Designing a nanobody against Pseudomonas FliT

The binder covers a helical surface of the Pseudomonas protein FliT, where exposed hydrophobic side chains lie among charged ones. It is a nanobody, a single antibody domain with three binding loops (CDR1 to CDR3) on a supporting framework. Every structure and binding effect described here is computed rather than measured.

Target sequence: MQEAIEKLESTQRALREALERQDWEAIGELDSLCRQVVDDVMAQGGKGDPEVLERLGELLALYREVLEACEAEKQQVGSELRQLRQASAGARAYQDAE

Starting binder: QVQLQESGGGLVQAGGSLRLSCVASGRTFSNDLMVWFRQAPGKERKFVAAIYNKVTAVAESVKGRFTISRDNAKNTVHLQMNSLKPEDTAVYYCHSLHFPPFDIYWGKGTQVTVSS

Here is the predicted structure of the unmutated complex.
Amino acid sequence: MQEAIEKLESTQRALREALERQDWEAIGELDSLCRQVVDDVMAQGGKGDPEVLERLGELLALYREVLEACEAEKQQVGSELRQLRQASAGARAYQDAE
Amino acid sequence: QVQLQESGGGLVQAGGSLRLSCVASGRTFSNDLMVWFRQAPGKERKFVAAIYNKVTAVAESVKGRFTISRDNAKNTVHLQMNSLKPEDTAVYYCHSLHFPPFDIYWGKGTQVTVSS
């Protein structure tokens, strides 16, 4: 397996695992790595390797999913904060109505 | 303002064809990686096809049926979809990745529905 494909696969796996765990700190670190790996691969692999292009496309699809999850998390946190201020944290543990 | 706009979706019978277009505005996309994805209801987004310069890739599930192409003069990427199957029903999204700096742009999607 070529170096570029291995780097892309490793990055994709790490990012997907971090997303599944909702590990936002890990996602932030992986974002920088993902950008660097894409830069390196495109400097080399933009040379016409269809398998590299497919892996890049798959990584970009995952990246959009991550960004959508981050945006949803920001909206969720805002909603939860308003509820806590109004109802208290204890009431939420008893499944206060949403 | 940079925008991607998909068009060409619609309802088509199995075996038919559609040609999707993704028009970029706000800047030139000739050096971008352009990608088509699709997402069926309740499913993850799946890679369909990509093009960078003159190099193309398509997902195995659509190989031989779908062709991606690029018209740099019109800042447009096309997805020619032939021999359509009900399994191809999805919202199709166009993405671009620019270098440097890393800028990623997304379209809003165009619905493709293939009836049997």

Residues are numbered sequentially along each chain, with no antibody numbering scheme. All changes are in the binder. Each trial is compared with the reference, the best design up to that point, which is initially the starting binder.

1. What does I104S, in CDR3, do? The design ranks far worse. Binder Ile104 lies against target Tyr63, whereas the serine variant has no reliable pose. A small polar side chain probably cannot replace that hydrophobic contact.

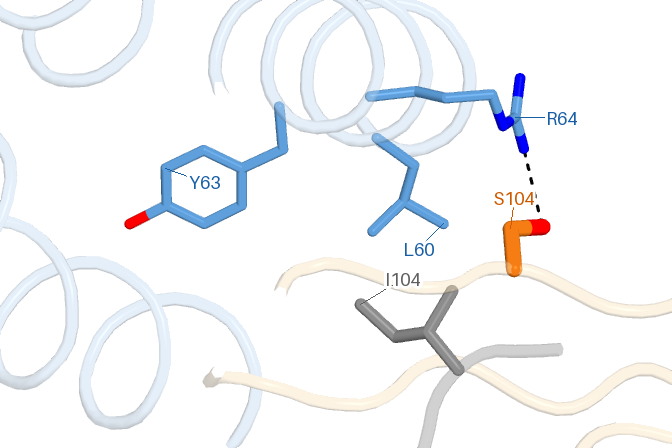
I104S near target Leu60, Tyr63 and Arg64, with the old side chain gray, the new one orange and target residues blue. These views use one predicted model apiece and draw its polar contacts as dashes; the text goes by what most predictions agree on, which may be fewer bonds.

2. How does F102P, also in CDR3, fare? It is predicted to impair binding severely. The phenylalanine rests on target Arg35 and Val38; with proline, the model finds no convincing placement. Losing the aromatic ring and constraining the backbone could both contribute.

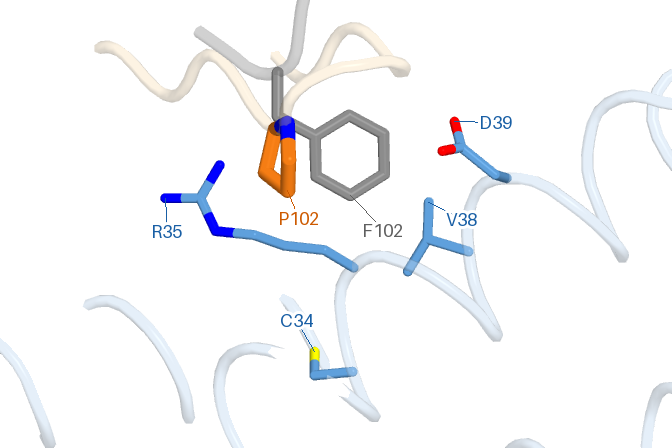
F102P laid onto the earlier design's pose, beside target Arg35 and Val38.

3. What follows from A57V in CDR2 with L97M in CDR3? The design ranks about the same, so the reference stays. Valine keeps alanine's contacts with target Pro50 and Glu54 and adds Leu53. Methionine, like leucine, meets target Leu60, which binder Val35 now also reaches. Extra contacts need not mean a better design.

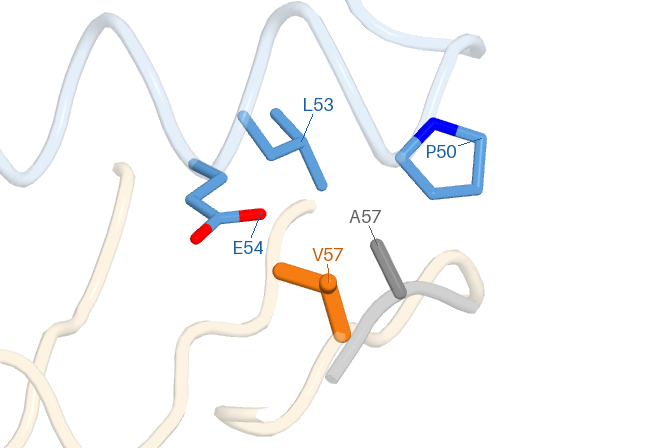
A57V with target Pro50, Leu53 and Glu54.

4. What about A57M with the CDR3 change H95Y? This is a far poorer predicted binder, with no dependable pose. In the reference, binder Ala57 sits against target Pro50 and Glu54, and binder His95 hydrogen-bonds to target Arg64. Either larger replacement might crowd its site, and the histidine's bond may be missed.

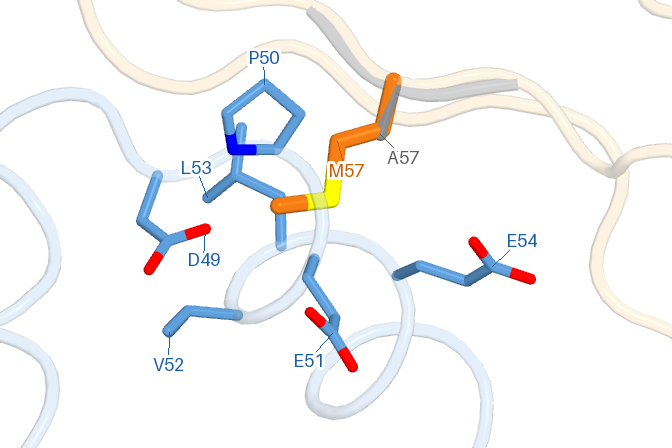
A57M laid onto the earlier design's pose, near target Pro50, Leu53 and Glu54.

5. How does reversing a CDR2 charge with K54E affect the design? It ranks better and becomes the reference. Neither lysine nor glutamate touches the target consistently, so contacts do not explain the gain. A longer-range electrostatic effect is possible.

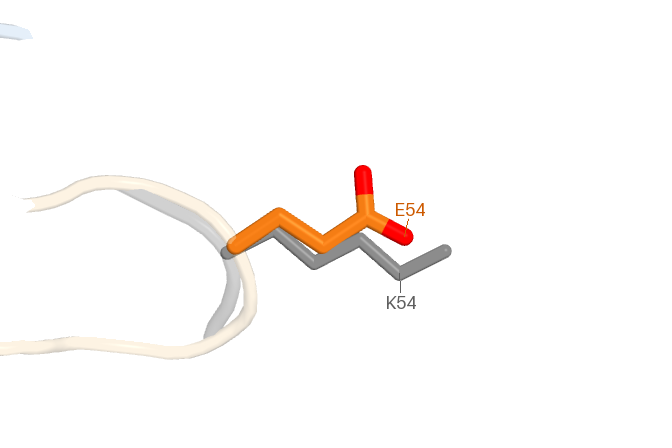
K54E, with no target residue close enough to be drawn.

6. What happens with Y52L and V55N, both in CDR2? The modelled interface improves, and both are carried forward. Leucine retains tyrosine's contacts with target Lys47 and Leu53 but gives up Met42. Asparagine keeps valine's contact with target Gly48, leaves Pro50 and Leu53, and hydrogen-bonds to the Lys47 backbone. That bond may anchor the loop, though neither change is tested alone.

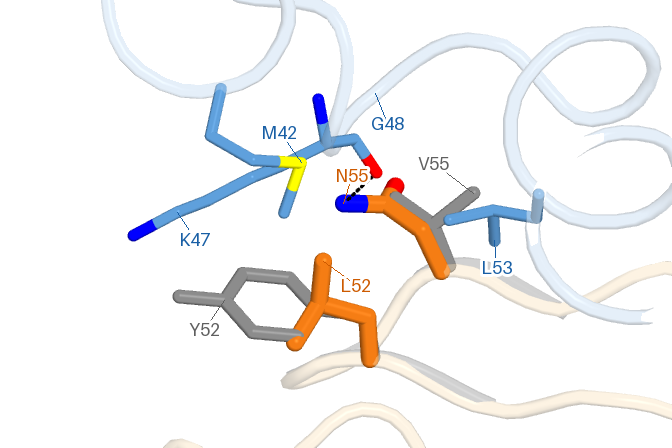
V55N and Y52L near target Met42, Lys47, Gly48 and Leu53, with the old binder laid onto the new pose.

7. What is the effect of N55D with F102V? The pair is expected to hurt badly, and no trustworthy pose emerges. Aspartate lacks the amide hydrogen-bond donor that asparagine can offer the target's Lys47 backbone. Valine has much less surface than the phenylalanine spanning target Arg35, Val38 and Tyr63. Either could account for the result.

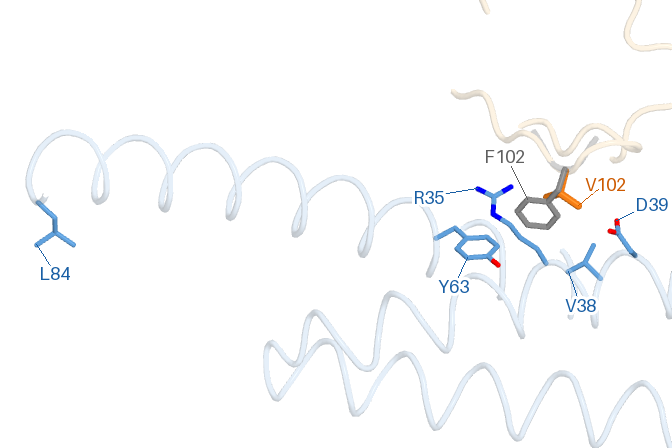
F102V with target Arg35, Val38 and Tyr63.

8. How do L52I and N55L compare with the reference? They rank far worse. The pose shifts, although isoleucine still meets target Lys47 and Leu53. Leucine at binder position 55 spreads beyond target Lys47 and Gly48 to Asp49, Pro50 and Leu53, but the backbone hydrogen bond disappears. Broader packing seems a poor substitute for it, though the isoleucine may share responsibility.

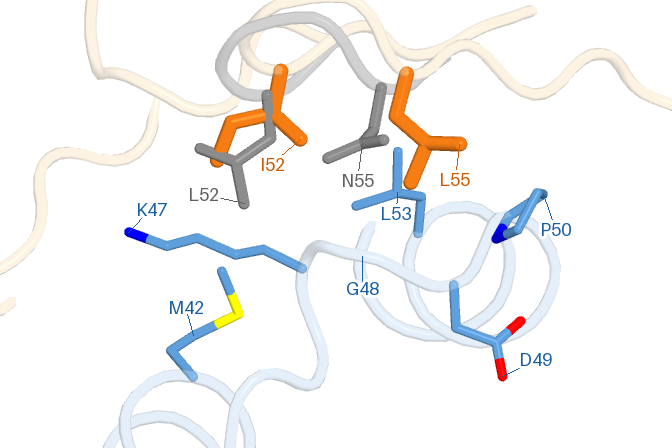
N55L and L52I with target Lys47, Gly48, Pro50 and Leu53.

9. What comes of F99L with P101A in CDR3? The result is a better predicted binder and the new reference. Leucine covers target Val38 and Met42, as phenylalanine does. Proline makes no lasting contact, but alanine forms a backbone hydrogen bond to target Arg35, perhaps because the loop is freer. The pair gains even though binder Arg45 loses its salt bridge to target Glu68.

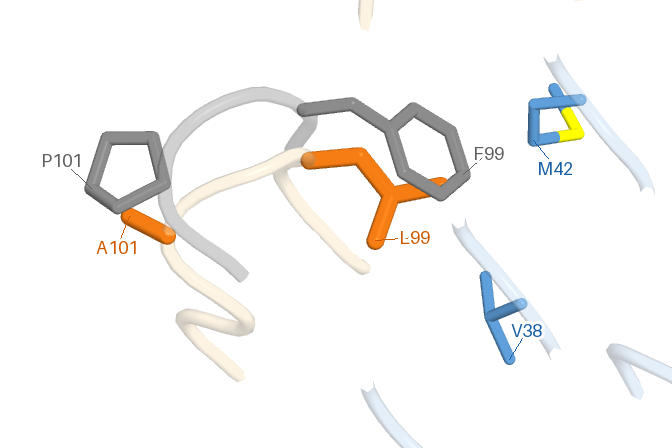
F99L and P101A with target Val38 and Met42.

10. How does the design respond to L97I with F102Y? The modelled interface deteriorates. Isoleucine still touches target Leu60, and tyrosine keeps the ring's contacts with target Arg35, Val38 and Tyr63. With the same partners before and after, the contacts offer no explanation.

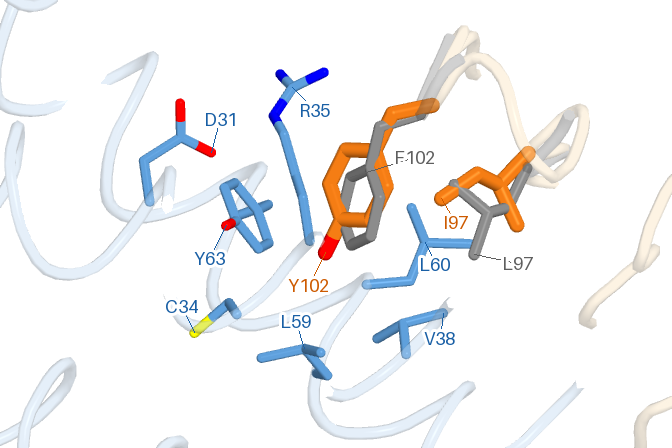
F102Y and L97I near target Arg35, Val38, Leu60 and Tyr63, with the old binder laid onto the new pose.

11. What do N53E in CDR2 and L97F in CDR3 bring? Together they are predicted to improve binding, and both join the reference. Asparagine only grazes target Lys47, while glutamate lies against it and forms a salt bridge. Phenylalanine keeps leucine's contact with target Leu60. Binder Phe37 now reaches Leu60 too, and binder Phe102 reaches target Leu59, while binder Trp106 leaves target Leu67. Charge pairing and fuller hydrophobic coverage may both help.

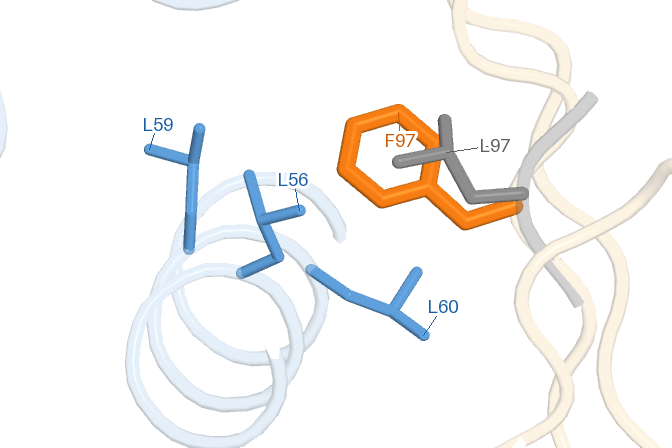
L97F with target Leu56, Leu59 and Leu60.

12. What does I104T do? It ranks worse. Isoleucine covers target Leu60 and Tyr63; threonine instead contacts target Arg64 and makes a backbone hydrogen bond to it. The pose moves, and binder Val35 loses target Gly57 and Leu60. As with serine, reduced hydrophobic surface is a likely cause, and the new bond apparently does not compensate.

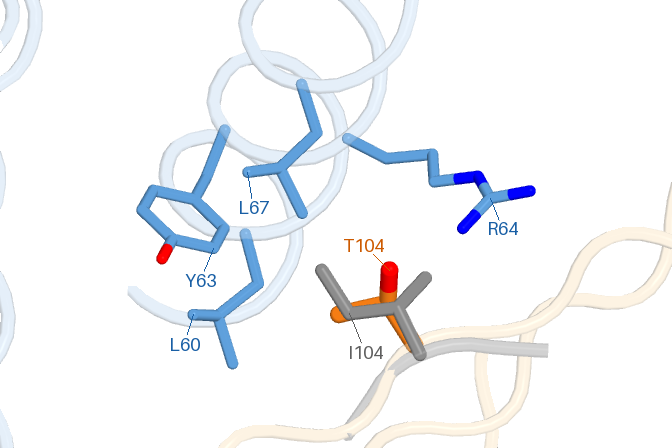
I104T with target Leu60, Tyr63 and Arg64.

13. How does L99F fare alongside I104G? The combination is expected to hurt. Phenylalanine keeps leucine's contacts with target Val38 and Met42, but glycine has no side chain to cover target Leu60 and Tyr63. The binder shifts, taking its Val35 and Phe37 off Leu60. Glycine is the likelier cause, although this trial also undoes part of an earlier gain.

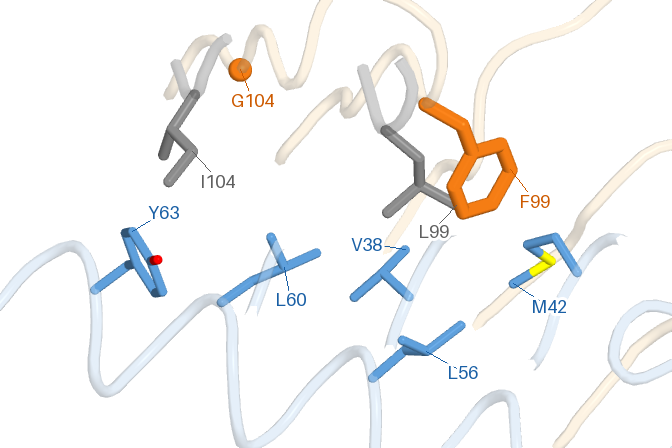
L99F and I104G with target Val38, Met42, Leu60 and Tyr63.

14. What results from F97N with L99I? The variant is a poorer predicted binder. Asparagine still touches target Leu60, but puts a polar amide where a hydrophobic ring sits in the reference. Isoleucine keeps target Met42 and trades Val38 for Leu60. In the altered pose, binder Val35 and Phe37 lose target Gly57, suggesting a less snug fit despite a new salt bridge from binder Arg45 to target Glu65.

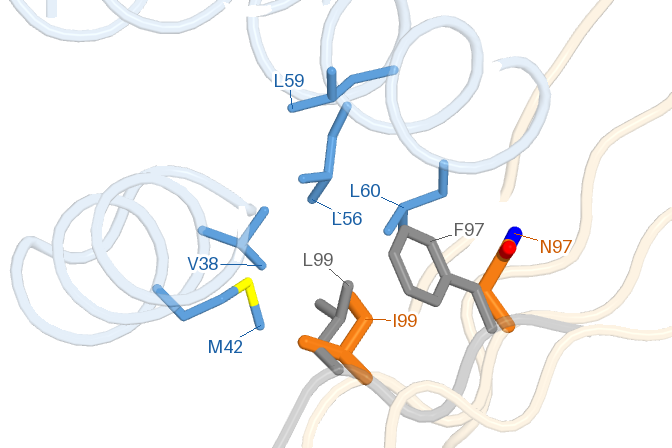
L99I and F97N with target Val38, Met42 and Leu60.

15. What happens when S96F, in CDR3, accompanies F102Y? The modelled interface deteriorates sharply. Serine just brushes target Leu60, and its replacement makes no steady contact. Tyrosine adds hydrogen bonds to target Asp39 and the Arg35 backbone but loses Leu59, and binder Ala101 loses its bond to Arg35. The bulk at position 96 or the added hydroxyl may distort the loop.

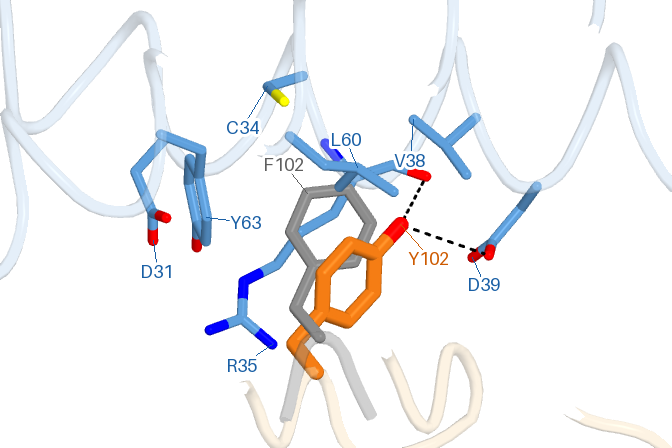
F102Y with target Arg35, Val38, Asp39 and Tyr63.

16. What is the outcome of F97W with I104W? The design ranks far worse. Both tryptophans keep the old contacts and reach further, position 97 to target Leu56 and Leu59, and position 104 to target Leu67. However, binder Ala101 loses its bond to target Arg35, and binder Phe102 leaves target Leu59. The larger rings may displace their neighbours in the loop.

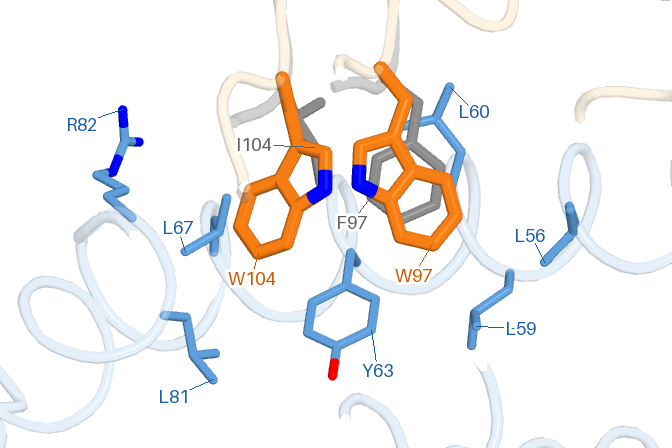
I104W and F97W with target Leu56, Leu59, Leu60, Tyr63 and Leu67.

The best design overall comes from trial 11. It carries Y52L, N53E, K54E, V55N, L97F, F99L and P101A, ranks far better than the start, and has a confidently predicted interface.

Final binder: QVQLQESGGGLVQAGGSLRLSCVASGRTFSNDLMVWFRQAPGKERKFVAAILEENTAVAESVKGRFTISRDNAKNTVHLQMNSLKPEDTAVYYCHSFHLPAFDIYWGKGTQVTVSS

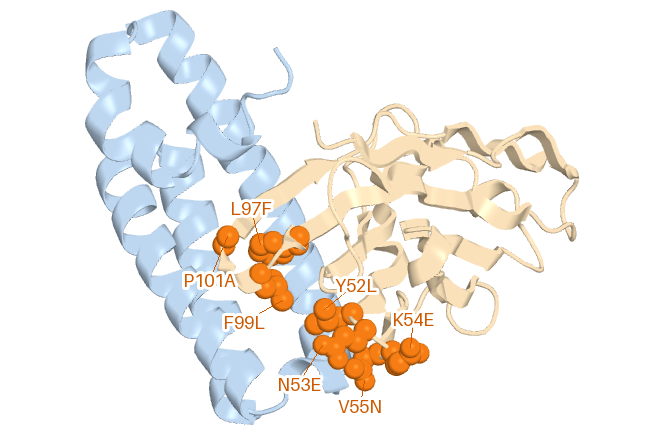
The whole final complex, with the target pale blue, the binder pale orange and side chains that differ from the start as orange spheres.

On this target, the predictions favor well-fitted hydrophobic coverage of the surface around Val38, Leu60 and Tyr63. The binder's CDR3 supplies it with phenylalanine at 97 and 102, leucine at 99 and a medium-sized nonpolar isoleucine at 104, supported by Val35 and Phe37. Single changes give the clearest evidence for the importance of 102 and 104.

Around that core, the predictions favor specific polar contacts. Binder His95 bonds to target Arg64, and the backbone of binder Ala101 to target Arg35. At target Lys47, the binder offers leucine at 52 for packing, glutamate at 53 for a salt bridge and asparagine at 55 for a bond to the backbone. Glutamate is also preferred to lysine at binder position 54. Most of these gains come in pairs, so individual credit is uncertain.

The predictions argue against small polar residues at binder position 104 and proline at 102. With less certainty, they also disfavor valine or tyrosine at 102, replacing Asn55, adding bulk at 95 or 96, and paired tryptophans at 97 and 104. Additional contacts appear to be of little use when they disturb those already in place.